# Nanobody mutations against a Serratia DUF1883 protein

The target is a DUF1883 domain-containing protein from Serratia.

Target sequence: MDFLHAQLHLKMGDVVEVHCDRPCTILLMDDAAFAGYTHGQPGRHHGGHCDELPARFTAPADGVWHVVIDAGQFNSALTHSINIYPVN

Starting nanobody sequence: EVQLVESGGGLVQPGGSLRLSCAASGFTFSDYIMSWVRQAPGKGLEWVATILKDESGKYYVDSVKGRFTISRDNAKKSLYLQMNSLRAEDTAVYYCARINTGDDSTNLSKVDVHRGQGTLVTVSS

Backbone model:
Amino acid sequence: MDFLHAQLHLKMGDVVEVHCDRPCTILLMDDAAFAGYTHGQPGRHHGGHCDELPARFTAPADGVWHVVIDAGQFNSALTHSINIYPVN
Amino acid sequence: EVQLVESGGGLVQPGGSLRLSCAASGFTFSDYIMSWVRQAPGKGLEWVATILKDESGKYYVDSVKGRFTISRDNAKKSLYLQMNSLRAEDTAVYYCARINTGDDSTNLSKVDVHRGQGTLVTVSS
Repeated sequence: MDFLHAQLHLKMGDVVEVHCDRPCTILLMDDAAFAGYTHGQPGRHHGGHCDELPARFTAPADGVWHVVIDAGQFNSALTHSINIYPVN
Repeated sequence: EVQLVESGGGLVQPGGSLRLSCAASGFTFSDYIMSWVRQAPGKGLEWVATILKDESGKYYVDSVKGRFTISRDNAKKSLYLQMNSLRAEDTAVYYCARINTGDDSTNLSKVDVHRGQGTLVTVSS
């Protein structure tokens, strides 16, 4: 298990923008999907392998959302950032 | 000094039932999402079930849906797994796991999972 994670409190309609310095897997998922993901189980998520960056997600509901970035063996050298644009 | 202590494992015949328990200490139990994971002989860890902080959401791997029920008692700081209609492929060491989802932050960090010592479930004729 070697991936990066951030927990976000979002309102429905908030936009999450994820930047990486290379193509990688970028996912947005709820608590249940994330819990399975931490144990190596695929779950429901938004996103996937991203060749076009930045990745953008619109929060589908109010609540806790998890951003996951996985570049495999390059995770320790990855340059990344997360920006949140409130729906207001 | 997070501690998770599993119990309730044993030998059972196919079609039988067991109830696993996990006693938690050293953290505010009600603040955490909890999971059961298992490791069959010679295999990696497999996620079994997850329960949200207040029991509002319960999630299972497909192979156990309809047979296993996860539950928690926040007052007793305990996590449970009711296993019915057991099959040989359910043979594994079962671990209680606390999922640290971290603080609210746009800073990315490595996920942290705490597991207990496990309890052995053997399903055999």

All structures and effects on binding described here are computed, and none has been measured in an experiment.

## Round 1: Val113→Asn

The first mutation is Val113→Asn in the binder's CDR3, where valine only grazes the target's helical residues Thr38 and His39. Predicted affinity decreases, and the starting design remains the parent sequence, the best so far and the basis for the next mutation.

The variant cannot be placed on the target with confidence, so its contacts are unknown. One possibility is that a polar amide is poorly accommodated where a small hydrophobic group sat.

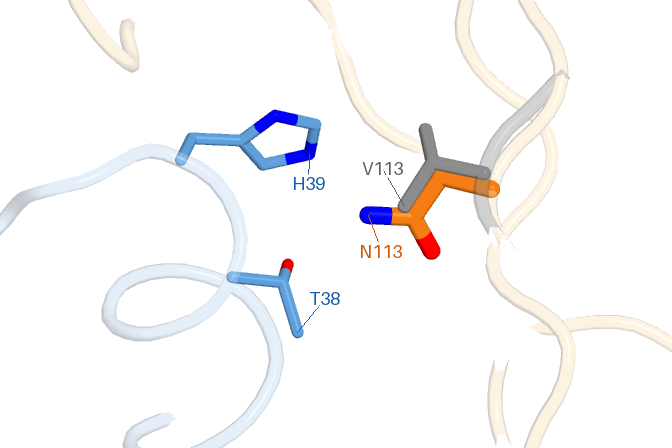
Val113→Asn, with the variant laid onto the parent's pose, shows the old side chain in gray, the new one in orange, and target Thr38 and His39 in blue. Each close-up shows one of several predicted models, with close polar atoms joined by dashes; the text follows the consensus of the predictions, so the two can differ.

## Round 2: Val113→Ile

Val113→Ile adds one carbon to the same valine at the fringe of target Thr38 and His39. Predicted affinity is essentially unchanged, and the parent sequence keeps valine.

Ile113 rests against target Thr38. Elsewhere, binder Ile99 gains contact with target Ala35, and binder Asp104 with target Leu8. The position seems to tolerate a larger hydrophobic residue, but additional contacts need not make a better design.

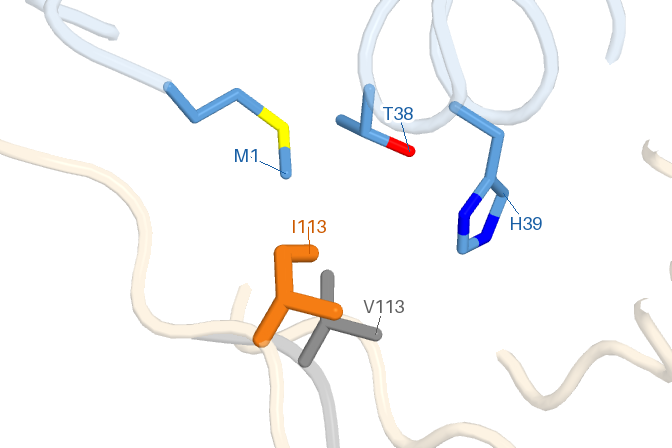
Val113→Ile is shown with target Met1, Thr38 and His39.

## Round 3: Gly57→Arg

In CDR2, Gly57→Arg puts a long, positively charged side chain on a residue that has no consistent contact with the target. Predicted affinity increases greatly, and Arg57 enters the parent sequence.

The arginine forms a salt bridge with Asp31 on the target's helix, and binder Tyr59 gains a hydrogen bond to the same aspartate. The likely explanation is that arginine has both the reach and the charge to engage this carboxylate, with the tyrosine reinforcing the pairing.

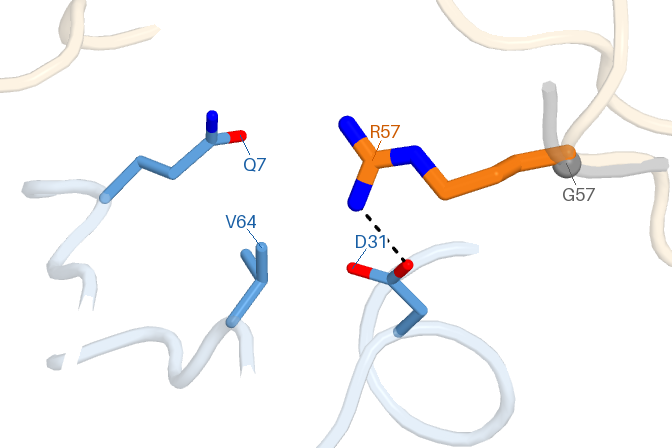
Gly57→Arg is shown with target Gln7, Asp31 and Val64, with the old binder laid onto the new pose.

## Round 4: Arg57→Asn

Arg57→Asn replaces the salt-bridge partner of target Asp31 with a shorter, neutral residue. The mutation is predicted to destabilize the complex, so arginine stays.

Asn57 finds no lasting partner. Binder Ser35 also loses contact with target His39, and binder Trp47 with target Ala35 and Gly36. New CDR3 contacts with target Gln7, Leu8 and His66 do not compensate. Since both glycine and asparagine fall short of arginine, the position probably rewards a positive charge that can reach Asp31.

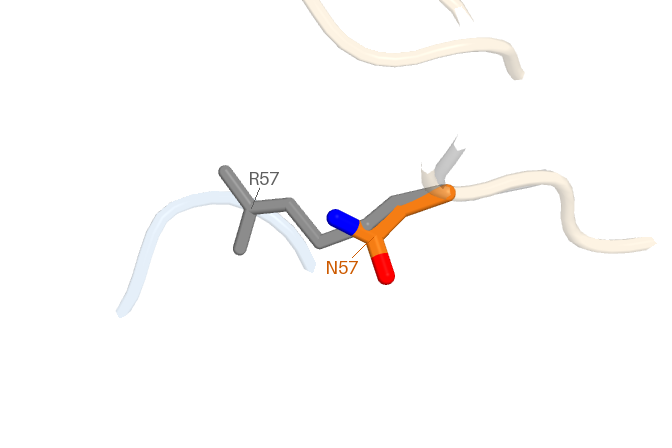
Arg57→Asn is shown with the old binder laid onto the new pose and no target residue near enough to draw.

## Round 5: Gly102→His

The CDR3 mutation Gly102→His adds a ring to a residue whose backbone hydrogen-bonds to target His5. Predicted affinity decreases sharply, and glycine is retained.

His102 merely brushes target Gln7, and the bond to His5 is gone. Binder Asp103 and Asp104 lose their hydrogen bonds with Gln7, while binder Tyr59 loses its bond to target Asp31. Glycine may permit a close approach or a backbone conformation that the neighboring loop residues depend on.

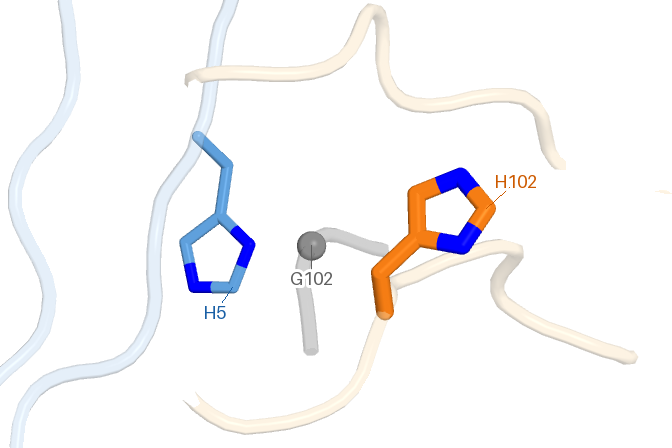
Gly102→His is shown beside target His5.

## Round 6: Ser109→Met

Ser109→Met alters a CDR3 residue that pairs, backbone to backbone, with His5 in a target strand. There is no appreciable change in predicted affinity, and serine stays.

Met109 makes the same hydrogen bond. Because main-chain atoms supply this interaction, the side chain can apparently vary, provided it leaves the backbone in place.

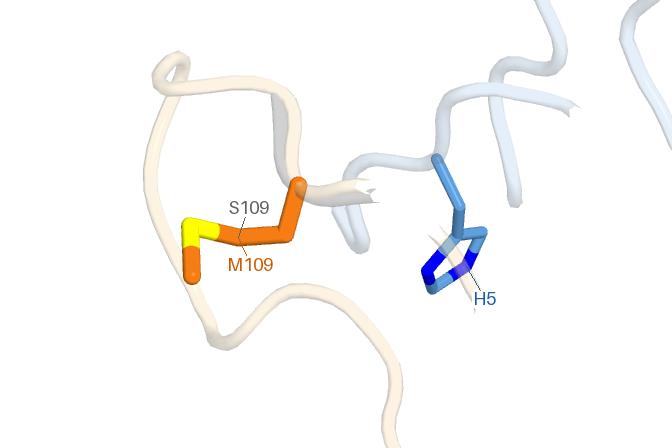
Ser109→Met is shown with target His5.

## Round 7: Leu108→Thr

Leu108→Thr shortens a CDR3 side chain that lies against target Leu4, His5, Ala6, Ile69, His80 and Ile82. This mutation is predicted to stabilize the complex and is carried forward alongside Arg57.

Thr108 still touches target Leu4, His5 and His80, gives up the other contacts, and adds a hydrogen bond to His80. The site mixes hydrophobic residues with histidines, and threonine offers both a methyl group and a hydroxyl. A well-placed polar bond plausibly outweighs the lost packing.

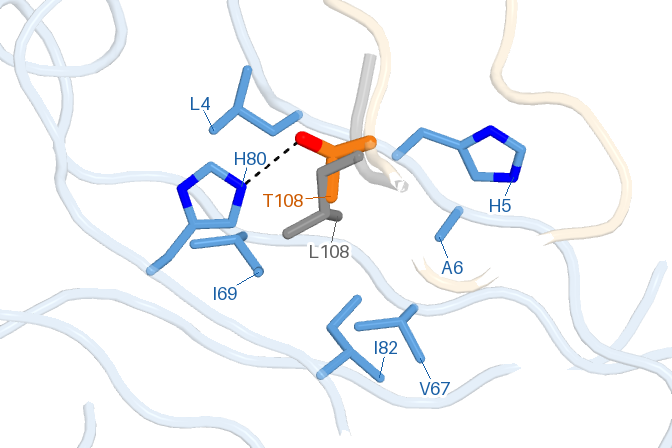
Leu108→Thr is shown among target residues including Leu4, His5, Ile69, His80 and Ile82.

## Round 8: Tyr59→His

In CDR2, Tyr59→His changes a ring that hydrogen-bonds to target Asp31 and lies over Asp31, Ala32 and Ala35. Predicted affinity holds about level, and the parent sequence keeps tyrosine.

His59 covers the same helical residues without the hydrogen bond. This suggests that ring packing matters more here than the bond made by tyrosine's hydroxyl.

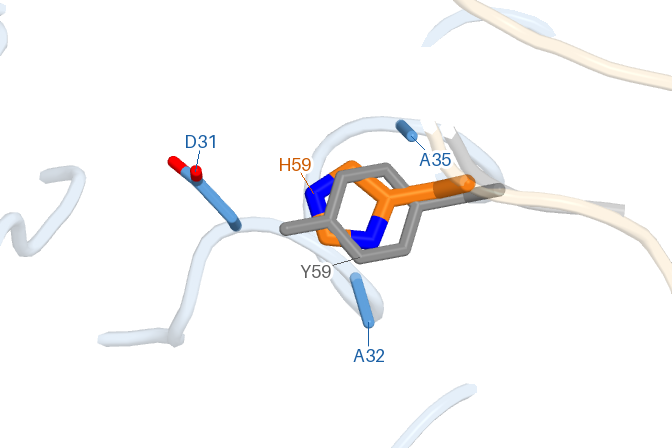
Tyr59→His is shown with target Asp31, Ala32 and Ala35.

## Round 9: Ser105→Phe

Ser105→Phe places a large aromatic group on a CDR3 residue that shares a main-chain hydrogen bond with target Gln7. The result is a large decrease in predicted affinity, and the mutation is dropped.

Phe105 makes only glancing contact with target Gln7 and Leu8, and the backbone bond disappears. The ring probably cannot fit while the loop lies close to the strand. Compare binder position 109, where a larger side chain leaves the backbone pairing intact.

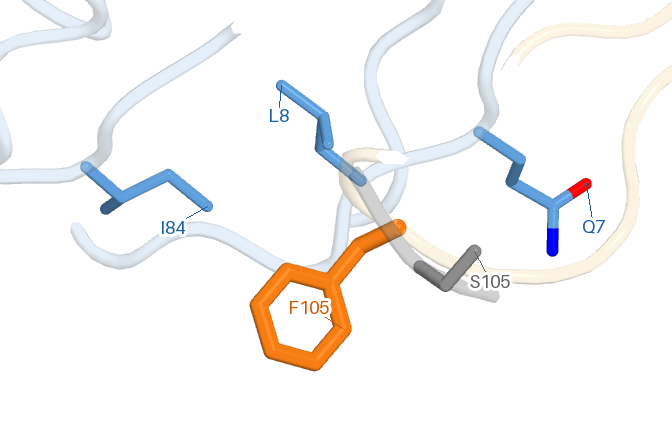
Ser105→Phe is shown near target Gln7, Leu8 and Ile84.

## Round 10: Lys110→His

Lys110→His replaces the CDR3 lysine that forms a salt bridge with Asp2, in a target loop. The complex is predicted to be about as stable as before, so lysine remains.

His110 loses the salt bridge and settles against target Leu4, Asn75 and Ser76. The new packing may offset the loss, or this charge pair may contribute little to begin with.

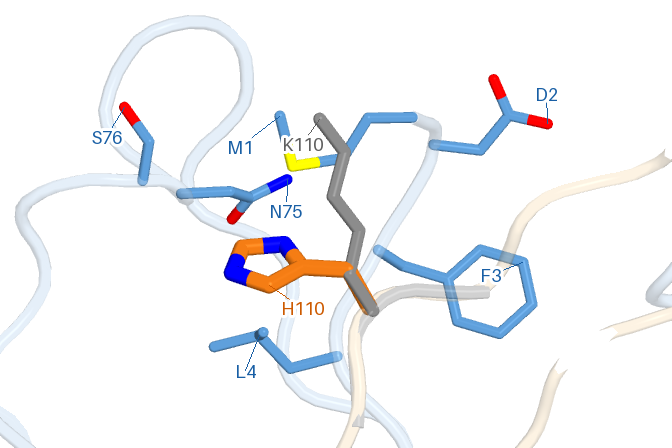
Lys110→His is shown with target residues including Asp2, Leu4, Asn75 and Ser76.

## Round 11: Leu52→Phe

Leu52→Phe enlarges a CDR2 side chain that touches target Asp31. Predicted affinity increases, and Phe52 joins Arg57 and Thr108 in the parent sequence.

The phenylalanine keeps the Asp31 contact and also reaches target Phe34. Its broad ring likely covers the helix surface better than leucine does, burying nonpolar area against another aromatic residue.

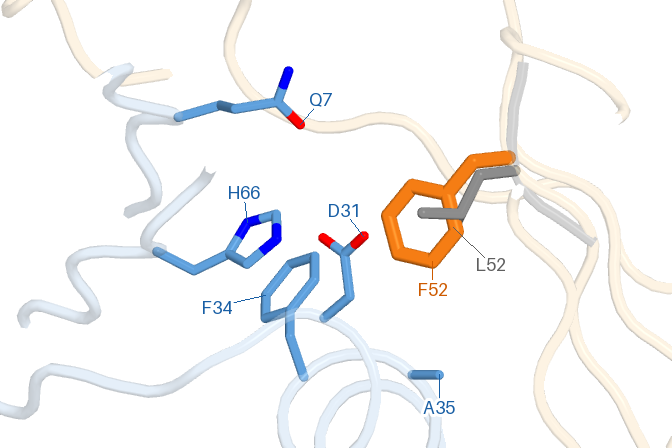
Leu52→Phe is shown with target Gln7, Asp31, Phe34, Ala35 and His66.

## Round 12: Phe52→Tyr

Phe52→Tyr adds a hydroxyl to the ring that now meets target Asp31 and Phe34. It makes little difference to predicted affinity, and phenylalanine is kept.

Tyr52 hydrogen-bonds to the backbone of target Asp31 and Ala35 and extends its packing to Ala35 and His66. Binder Arg57 also gains contact with target Val64. The new bonds may only repay the cost of stripping water from the hydroxyl, leaving the aromatic ring as the useful feature of both residues.

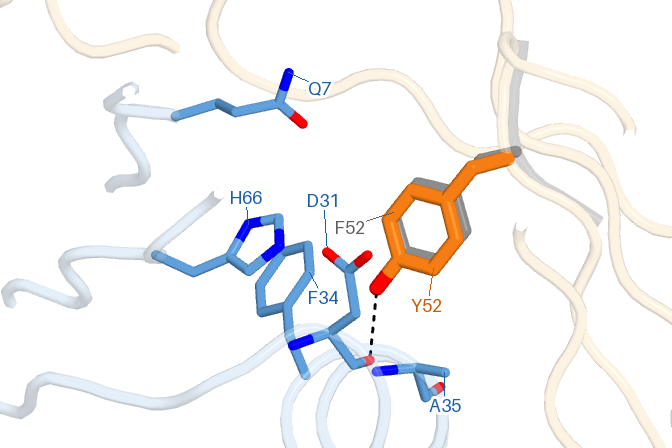
Phe52→Tyr is shown among target Gln7, Asp31, Phe34, Ala35 and His66.

## Round 13: Gly102→Leu

Gly102→Leu puts an aliphatic side chain on the CDR3 residue whose backbone bonds to target His5. Predicted affinity decreases, leaving the parent sequence as it is.

Leu102 lies against target Gln7, but the hydrogen bond to His5 is lost. The penalty is smaller than with histidine, yet two chemically different replacements remove the same bond, supporting the inference that this position needs glycine's small size or flexibility.

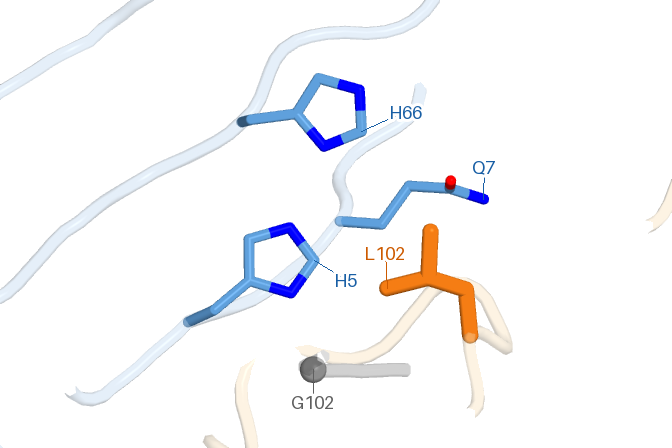
Gly102→Leu is shown with target His5, Gln7 and His66, with the old binder laid onto the new pose.

## Round 14: Lys110→Arg

Lys110→Arg exchanges one positive residue for another. In the current parent's model, the lysine touches target Asp2 without forming a salt bridge. Predicted affinity stays much the same, and arginine is not adopted.

Arg110 forms a salt bridge with Asp2 and contacts target Leu4 and Ser76. Binder Phe52 and Arg57 gain contacts with target His66 and Val64, respectively. Lysine, histidine and arginine all fare alike, so pairing with Asp2 appears to be worth little, perhaps because the target's N-terminal end is mobile or exposed to water.

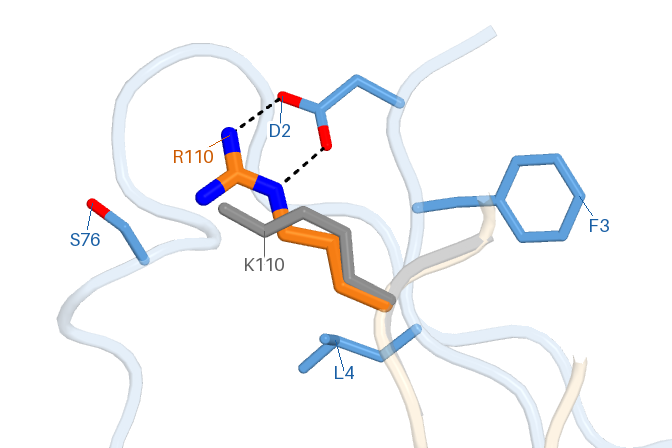
Lys110→Arg is shown with target Asp2, Phe3, Leu4 and Ser76.

## Round 15: Tyr59→Arg

Tyr59→Arg substitutes a flexible, charged chain for the CDR2 ring that hydrogen-bonds to target Asp31 and rests on Asp31 and Ala32. It is predicted to destabilize the complex severely, and tyrosine stays.

No reliable binding arrangement emerges, so contacts cannot explain the result. Given that histidine is tolerated, loss of the ring is one plausible cause, and repulsion from nearby binder Arg57 is another.

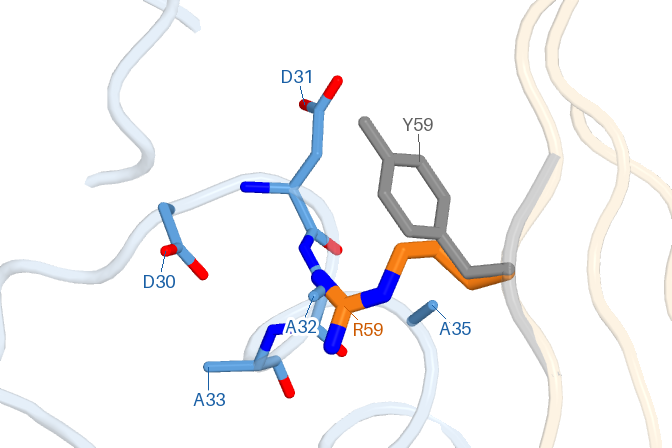
Tyr59→Arg is laid onto the parent's pose beside target Asp30, Asp31, Ala32, Ala33 and Ala35.

## Round 16: Thr50→Phe

Thr50→Phe introduces a ring at a CDR2 position that contacts target Ala35. Predicted affinity decreases, so threonine is retained.

Phe50 touches target Ala35 and Thr38, and binder Trp47, Phe52 and Arg57 gain interactions with target Gln41, His66 and Gln7, respectively. However, binder Ser35 and Ile99 both lose their packing against target His39. The bulky ring may shift the helix on the binder's surface, sacrificing contacts that matter more than those it adds.

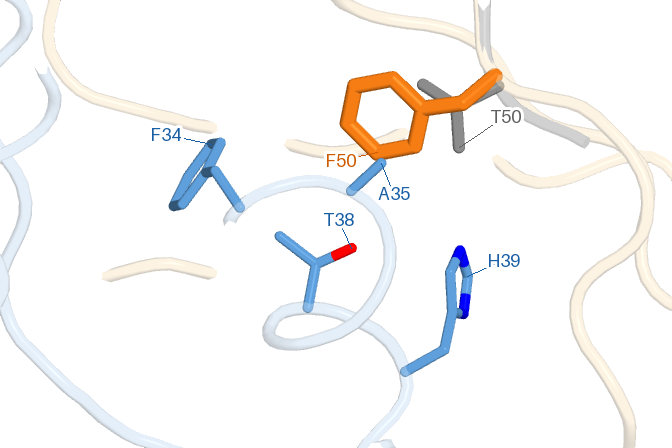
Thr50→Phe is shown with target Phe34, Ala35, Thr38 and His39.

## The final design and what the target wants

The best design carries Leu52→Phe, Gly57→Arg and Leu108→Thr. Its predicted affinity is far higher than that of the starting nanobody, and its interface is modeled with confidence.

Final sequence: EVQLVESGGGLVQPGGSLRLSCAASGFTFSDYIMSWVRQAPGKGLEWVATIFKDESRKYYVDSVKGRFTISRDNAKKSLYLQMNSLRAEDTAVYYCARINTGDDSTNTSKVDVHRGQGTLVTVSS

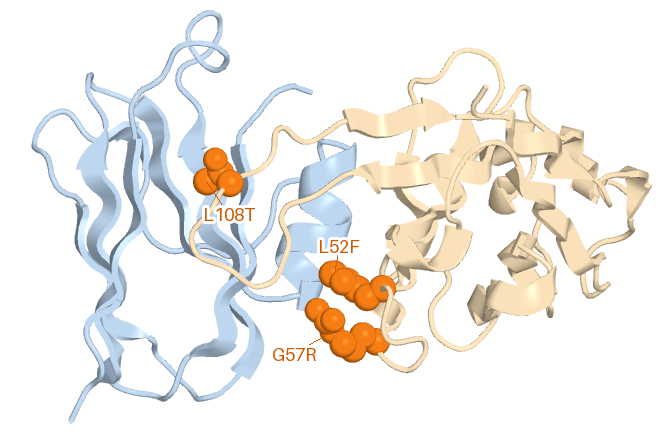
The final complex is shown with the target in pale blue, the binder in pale orange, and side chains that differ from the start as orange spheres.

Along the target's helix, the predictions favor a long, positive side chain at binder position 57 to pair with target Asp31, the source of the largest gain. They also favor phenylalanine or tyrosine at 52 against target Phe34, a tyrosine or histidine ring at 59, and compact threonine over phenylalanine at 50. Binder Ser35, Val37, Trp47 and Ile99 surround target His39, although no mutation tests them directly.

Along the target's strands, the predictions favor a CDR3 that keeps its backbone close. Binder Ser105, Ser109 and Val111 pair with the main chain of target Gln7, His5 and the adjoining loop residue Phe3, respectively. Glycine is preferred at binder position 102, small serine at 105, and threonine at 108, where it can hydrogen-bond to target His80. Binder positions 109 and 110 tolerate the replacements tried, and 113 accepts valine or isoleucine.

The predictions argue against bulky residues at binder positions 50, 102 and 105, asparagine at 57 or 113, and arginine at 59. They favor side chains that complement the local chemistry while preserving the backbone pairing and the fit around the helix.